Redesigning a minibinder against a YokE-like PH domain protein

The target was a YokE-like PH domain-containing protein from Staphylococcus.

Target sequence: MILDRINPDDLFPTEHIETSVLGIMPYQMKDMTKRFEAAYVATNERLILNVDMDGQFYYRNIQFSEIKGIKTIDNALEITFDYGVFTLEESDADKVKAMSEYLHSKI

Starting minibinder: GGGVVPTWLVALLRSFLEDQIRRRLARLKAATGDTEEGRRRRRRIAVAEAERELAELEEYLTPEERRFLMEHARRVIDEAA

Predicted complex (target, then binder):
């Protein structure tokens, strides 16, 4: 699976990708911090979070209305939802900026 | 949300499981028919699959988080089967 892309068969008929950003989503375990590769993919309809957990792929479809906050610091994108805070790190700064700008326009 | 304060992982998995369960049940309905016996079979299959998937993620989840996700999976299965 390619994290910052979407299988066309999984898109709605009028849906297209606007921007995407690949990075690392850290997960704190008892004895260590795991570093999972992840990507946000924004379409005209939704935000999709894709995560690679040691070769097993997971995703979440996110409606723009679920986004309560967006913070950026150069190479990191933090998105706040009612159910938690998701921080993508070690990303391309231009992609972080583009994603932040796009999501702000949709919320 | 719910009775557990979710990590980002729990929130991700909750959404992922719900979507996978609904897709799987739709496919199973086509194969097993729209009868009460078919529904019971679809329910058994989906519950077993959800339990297996969560067992594979055991190292990342507390027992409470696993229970929360499995309760959610059961609710989705009961609704969609």
């Amino acid at each position: 699976m390619i994290l910052d892309r979407i299988n066309p068969d999984d898109l709605f008929p009028t849906e297209h990708i606007e921007t995407s950003v690949l990075g690392i989503m850290p997960y704190q375990m008892k004895d260590m911090t795991k570093r999972f590769e992840a990507a946000y993919v924004a379409t005209n309809e939704r935000l999709i979070l894709n995560v690679d957990m040691d070769g097993q792929f997971y995703y979440r479809n996110i409606q723009f209305s679920e986004i309560k906050g967006i913070k950026t610091i150069d190479n990191a994108l933090e998105i706040t939802f009612d159910y938690g805070v998701f921080t993508l790190e070690e990303s391309d700064a231009d992609k972080v900026k583009a994603m932040s700008e796009y999501l702000h326009s949709k919320i | 949300g719910g009775g557990v304060v979710p990590t980002w992982l729990v929130a991700l998995l909750r959404s992922f499981l719900e979507d996978q369960i609904r897709r799987r049940l739709a496919r199973l309905k086509a194969a097993t028919g729209d009868t009460e016996e078919g529904r019971r079979r679809r329910r058994r299959i989906a519950v077993a699959e959800a339990e297996r998937e969560l067992a594979e993620l055991e190292e990342y989840l507390t027992p409470e988080e696993r229970r929360f996700l499995m309760e959610h999976a059961r609710r989705v299965i009961d609704e969609a089967a």

All structures and effects on binding described here came from computer prediction, not from laboratory measurement.

The first variant was D19S, in the binder's first helix, where the aspartate lay against target Y59 and hydrogen-bonded to it. The change was expected to reduce affinity. Serine made no lasting contact with the target, although binder S15 gained a hydrogen bond to target R60. The shorter side chain probably could not reach the tyrosine.

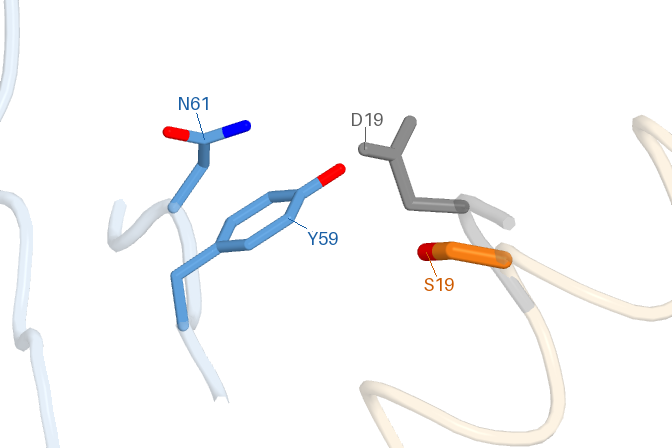
D19S near target Y59 and N61, with the old side chain in gray, the new one in orange and target residues in blue. The close-ups each come from a single predicted structure, whose polar contacts are dashed; a bond that most other predictions lack is treated as absent in the text.

H72Y replaced a histidine in the third helix that had no stable contact with the target. Compared with the starting design, it was expected to reduce affinity. The tyrosine stayed clear of the target too, so the contacts did not explain the loss.

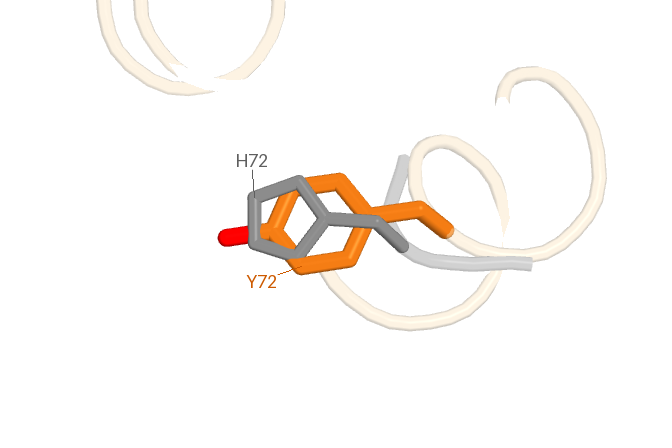
H72Y, with no target residue close enough to be drawn.

Next came A11F + L57Y. In the first helix, A11 touched target Y83 and made a backbone hydrogen bond to target R60, while L57, in the second helix, rested on target Y58. The pair was expected to reduce affinity sharply, and the binder could no longer be placed reliably. Either ring may have been too bulky for its site.

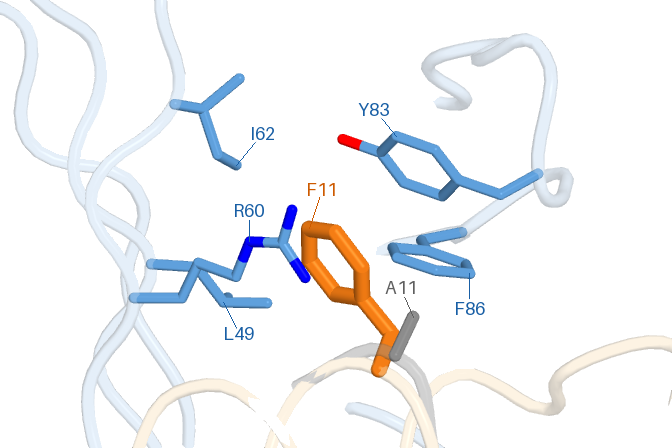
A11F among target L49, R60, I62, Y83 and F86.

A11E put an acid in place of that same alanine beside target R60 and Y83. This was expected to enhance affinity, and the variant became the current lead. Glutamate kept alanine's contacts and added a salt bridge to R60. That pairing of opposite charges likely outweighed two side effects: binder R14 now sat near the similarly charged R60, and binder Y60 lost touch with target K34.

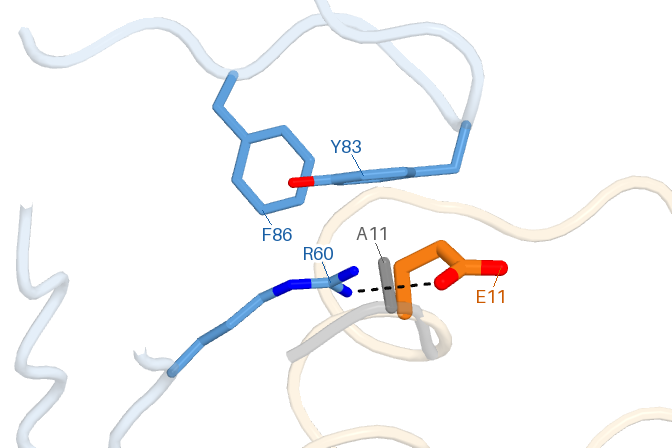
A11E with target R60, Y83 and F86.

L9V + L12F altered two leucines in the first helix. L9 lay against target Y27 and M53, and L12 against target V51, Y58, Y59 and R60. Together the changes were expected to reduce affinity greatly. F12 additionally reached target L49 and M53, but V9 retained only Y27. Target M53 also lost its contact with binder Y60 and met binder L13 instead. The larger ring may have disturbed the fit around it, though the two changes could not be separated.

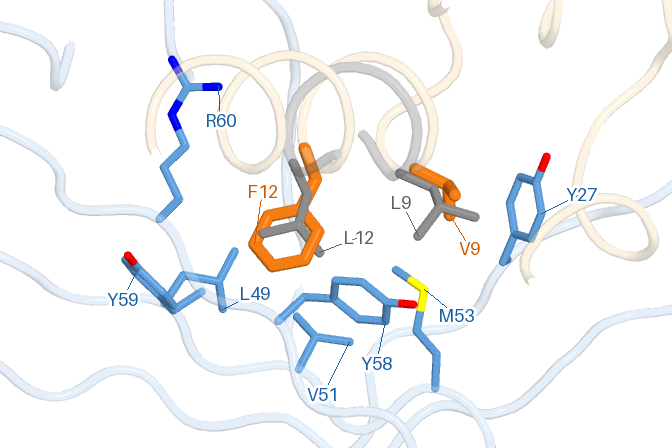
L9V + L12F amid target Y27, L49, V51, M53, Y58, Y59 and R60.

L9V + F16Y paired the same shortening of L9, beside target Y27 and M53, with a hydroxyl on F16, whose ring sat against target Y58 and Y59. The combination was expected to enhance affinity and took over as the current lead, with A11E retained. Both new residues kept their predecessors' partners, and binder E53 lost a hydrogen bond to target Y58, so the contacts offered no clear reason for the gain. Neither change could take sole credit, but valine's acceptance here cast suspicion on L12F in the previous variant.

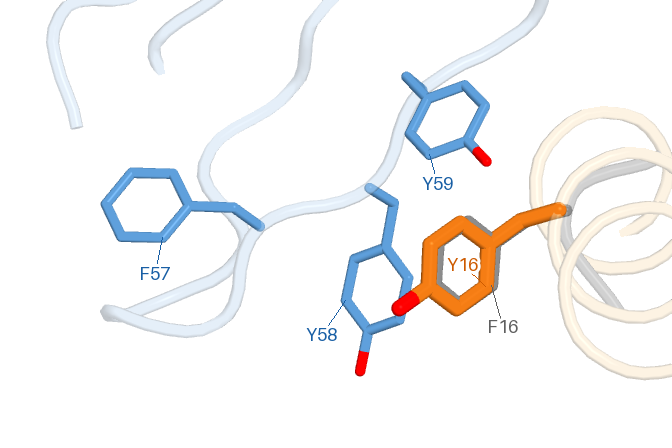
F16Y beside target F57, Y58 and Y59.

In V9S + D19N, serine replaced the valine touching target Y27 and M53, and asparagine replaced the aspartate bonded to target Y59. This variant was expected to reduce affinity severely, and no dependable binding arrangement emerged. Serine offers little to a greasy patch, and uncharged asparagine may be a weaker partner for a tyrosine hydroxyl. Either could have contributed.

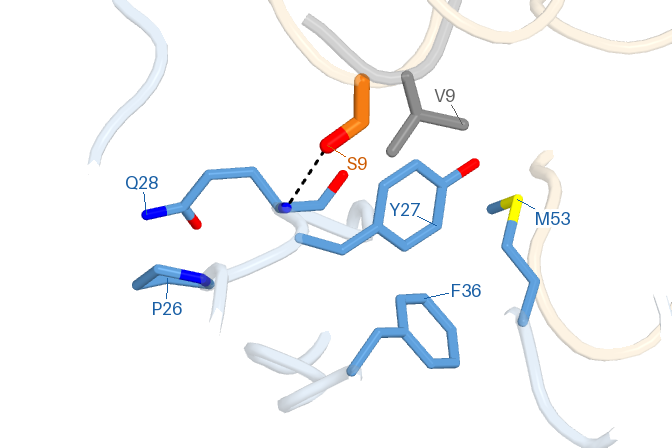
V9S near target P26, Y27, Q28, F36 and M53.

L12Y + R14I changed the leucine now nestled against target V51, Y58 and Y59, along with the arginine close to target R60. The result was expected to reduce affinity by a wide margin, again leaving the binder's position uncertain. Removing a repulsion would ordinarily help, which made the bulky, polar-tipped tyrosine the likelier cause, although it was not tried alone.

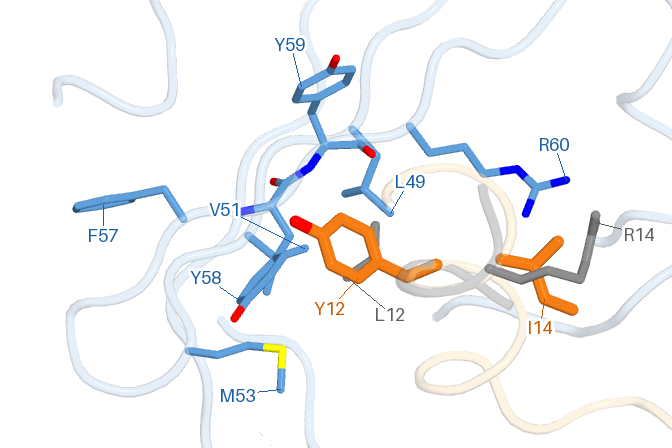
L12Y + R14I laid onto the earlier design's pose, with target L49, V51, M53, Y58, Y59 and R60.

S15G removed a first-helix side chain that leaned on target R60. It was expected to enhance affinity, and it joined A11E, L9V and F16Y in the current lead. Glycine only grazed target Y59 and R60, but binder E11 now reached target F86 and binder L12 reached target L49. Glycine usually destabilizes a helix, yet here the space it freed may have let the helix settle more snugly against the target's strands.

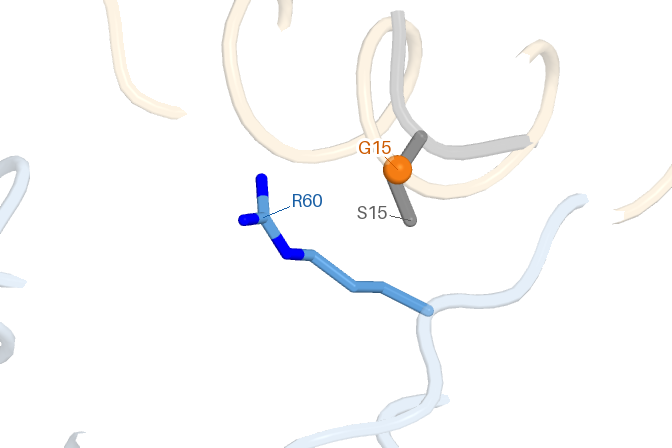
S15G next to target R60.

V9W placed the largest side chain where valine touched target Y27 and M53. It was expected to reduce affinity substantially. Tryptophan kept both partners and even hydrogen-bonded to Y27, but binder T7, in the preceding loop, lost its contact with that tyrosine. The big ring probably displaced its neighbors at a cost the new bond could not repay.

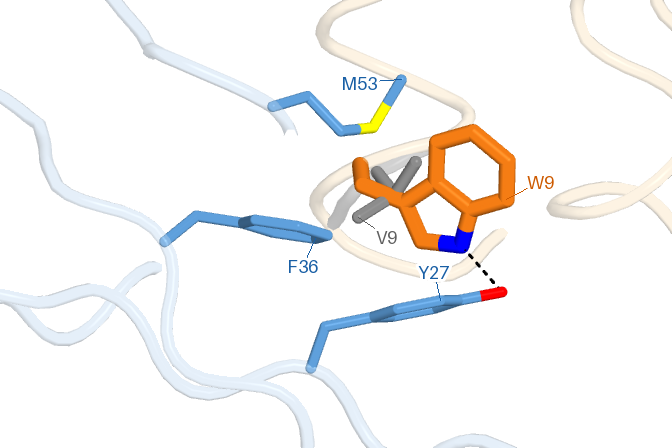
V9W with target Y27, F36 and M53.

G15N + E65Y involved two residues with only glancing contacts: G15 with target Y59 and R60, and E65, in the third helix, with target Y27. The pair was expected to reduce affinity markedly. N15 pressed against R60, binder L12 lost target L49, and binder Y60 regained target K34, while Y65 remained peripheral. Refilling position 15 plausibly undid the closer fit, though a cost from E65Y could not be excluded.

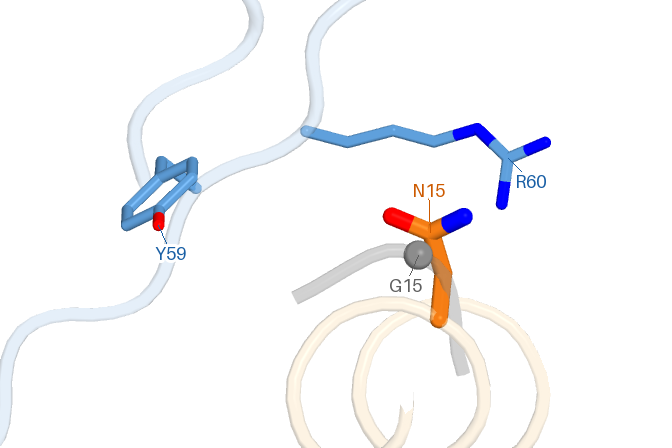
G15N beside target Y59 and R60.

Y60A trimmed a second-helix tyrosine that spread across target M29, F36, M53 and D54, hydrogen-bonding to D54 and, through a backbone interaction, to target Y27. This was expected to reduce affinity. Alanine merely brushed Y27 and M53. Binder E59 no longer sat near the like-charged target D54, but that relief apparently did not make up for the lost surface and hydrogen bonds.

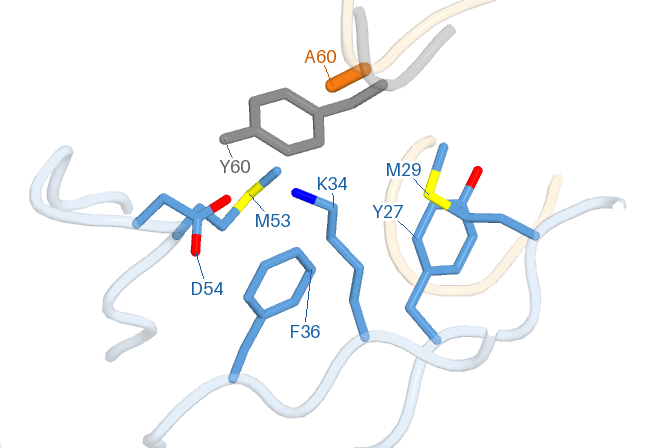
Y60A with target Y27, M29, K34, F36, M53 and D54.

L12F + E53Y revisited the leucine lying against target L49, V51, Y58 and Y59, and also replaced a second-helix glutamate that skimmed target Y58. Relative to the current lead, it was expected to reduce affinity. F12 added target R60 and F86, while Y53 had no lasting partner. Meanwhile, binder V9 lost target M53 and binder E11 lost its salt bridge. As before, a ring at position 12 seemed to gain contacts at its neighbors' expense, though it again came with a second change.

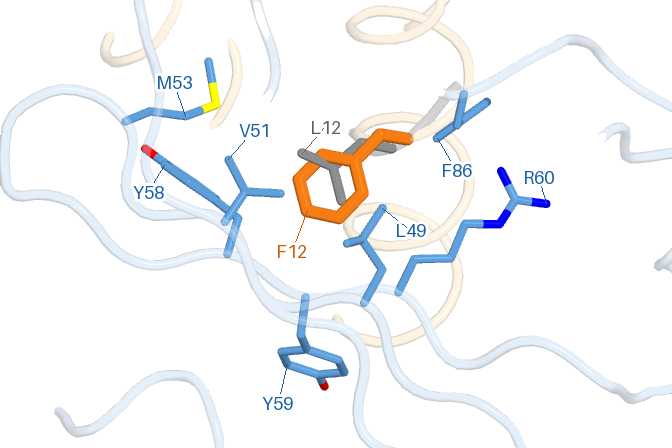
L12F among target L49, V51, M53, Y58, Y59, R60 and F86.

L57N + Y60L swapped the leucine on target Y58 and the tyrosine spanning target M29, F36, M53 and D54. These changes were expected to reduce affinity. N57 stayed on Y58 and hydrogen-bonded to it. L60 kept the backbone bond and touched target Y27, M29, K34 and F36, but gave up M53 and D54. Losing the tyrosine's reach and hydroxyl would fit the Y60A result, although the polar N57 may have shared the blame.

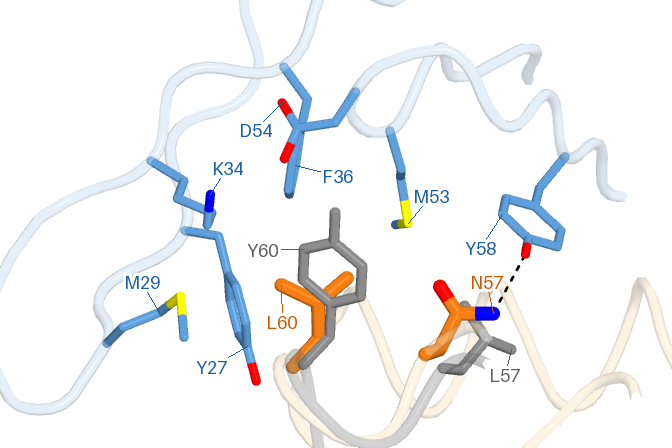
L57N + Y60L with target Y27, M29, K34, F36, M53, D54 and Y58.

Y16M exchanged the ring against target Y58 and Y59 for a flexible chain. The change was expected to reduce affinity steeply. Methionine still touched both tyrosines, but farther along the helix, binder D19 and Q20 lost their hydrogen bonds to Y59. Those bonds had been present with either phenylalanine or tyrosine at position 16, suggesting that a rigid ring helped hold this stretch in place.

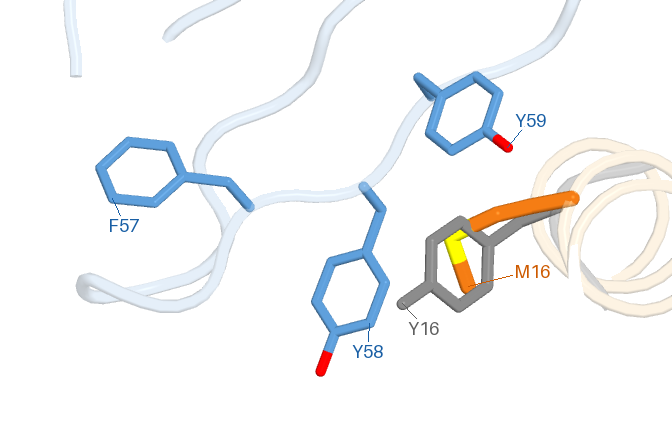
Y16M near target F57, Y58 and Y59.

D19L put a similarly sized nonpolar residue in place of the aspartate bonded to target Y59. It, too, was expected to reduce affinity. Leucine still lay against Y59 but could not hydrogen-bond to it. Taken with D19S, this suggested that the position needed both reach and a good hydrogen-bond acceptor.

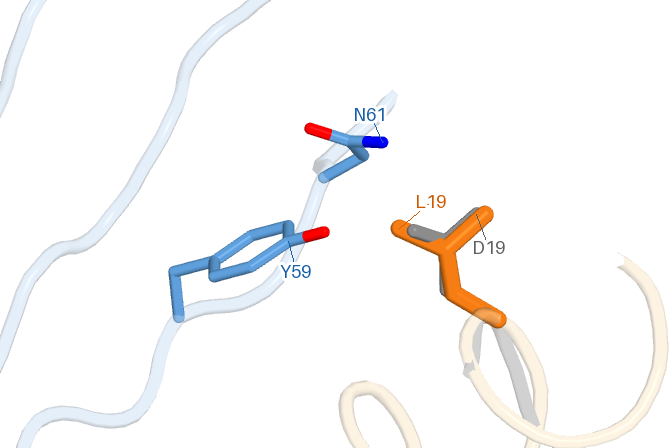
D19L beside target Y59 and N61.

E11L replaced the glutamate that formed the salt bridge with target R60 and touched target Y83 and F86. The substitution was expected to reduce affinity. Leucine preserved both aromatic contacts and the backbone hydrogen bond, losing only the salt bridge. This supported charge, more than added size, as the source of glutamate's advantage over alanine.

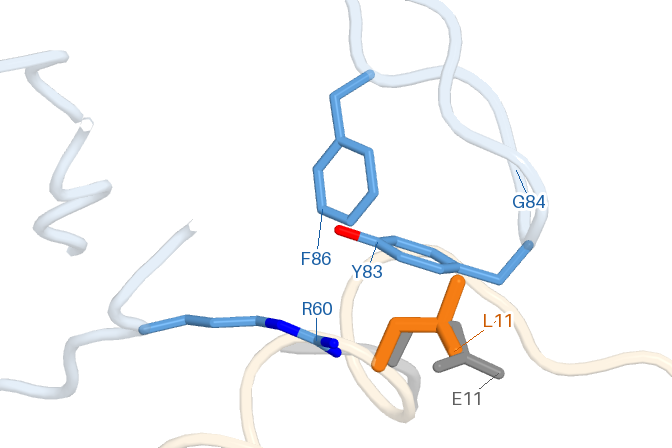
E11L with target R60, Y83, G84 and F86.

L57M changed the second-helix leucine resting on target Y58. It was expected to leave affinity about the same, and the current lead stayed in place. Methionine made the same contact, so either nonpolar chain seemed able to serve.

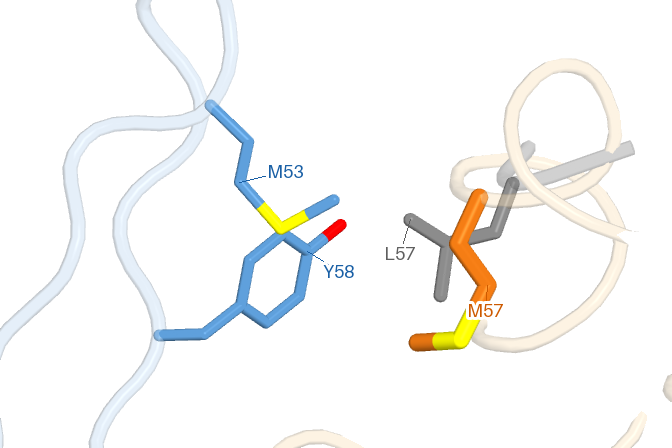
L57M near target M53 and Y58.

The best design overall carried L9V + A11E + S15G + F16Y. It had a confidently modelled interface and was expected to enhance affinity greatly over the starting design.

Final minibinder: GGGVVPTWVVELLRGYLEDQIRRRLARLKAATGDTEEGRRRRRRIAVAEAERELAELEEYLTPEERRFLMEHARRVIDEAA

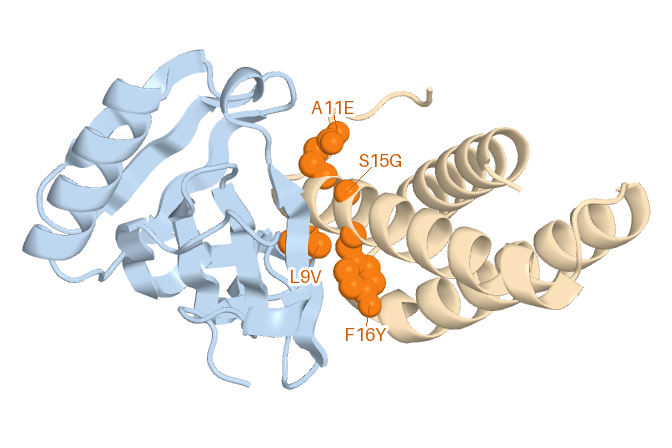
The final complex, with the target in pale blue, the binder in pale orange and side chains that differ from the start as orange spheres.

For this target, the predictions favored a helix fitted closely against a largely nonpolar and aromatic face of strands. Binder W8, never varied, lay against target M25, P26, Y27, F36, V51 and F86 and hydrogen-bonded to the P26 backbone. Nearby, the preference was for modest nonpolar residues: valine at binder position 9 against target Y27 and M53, and leucine at 12 against target L49, V51, Y58 and Y59. Binder position 11 did best with glutamate facing target R60, and position 15 with glycine. An aromatic ring at 16 and aspartate at 19, accompanied by the unchanged Q20, suited the target's Y58 and Y59. On the second helix, the predictions favored leucine or methionine at 57 and tyrosine at 60.

They argued against tryptophan at binder position 9, giving up the ring at 16 or 60, and losing the acid at 11 or 19. With less certainty, because those changes came in pairs, they also disfavored rings at 11, 12 or 57, serine at 9 and asparagine at 15. Extra contacts from a bigger residue were a poor guide to predicted affinity when its neighbors lost theirs.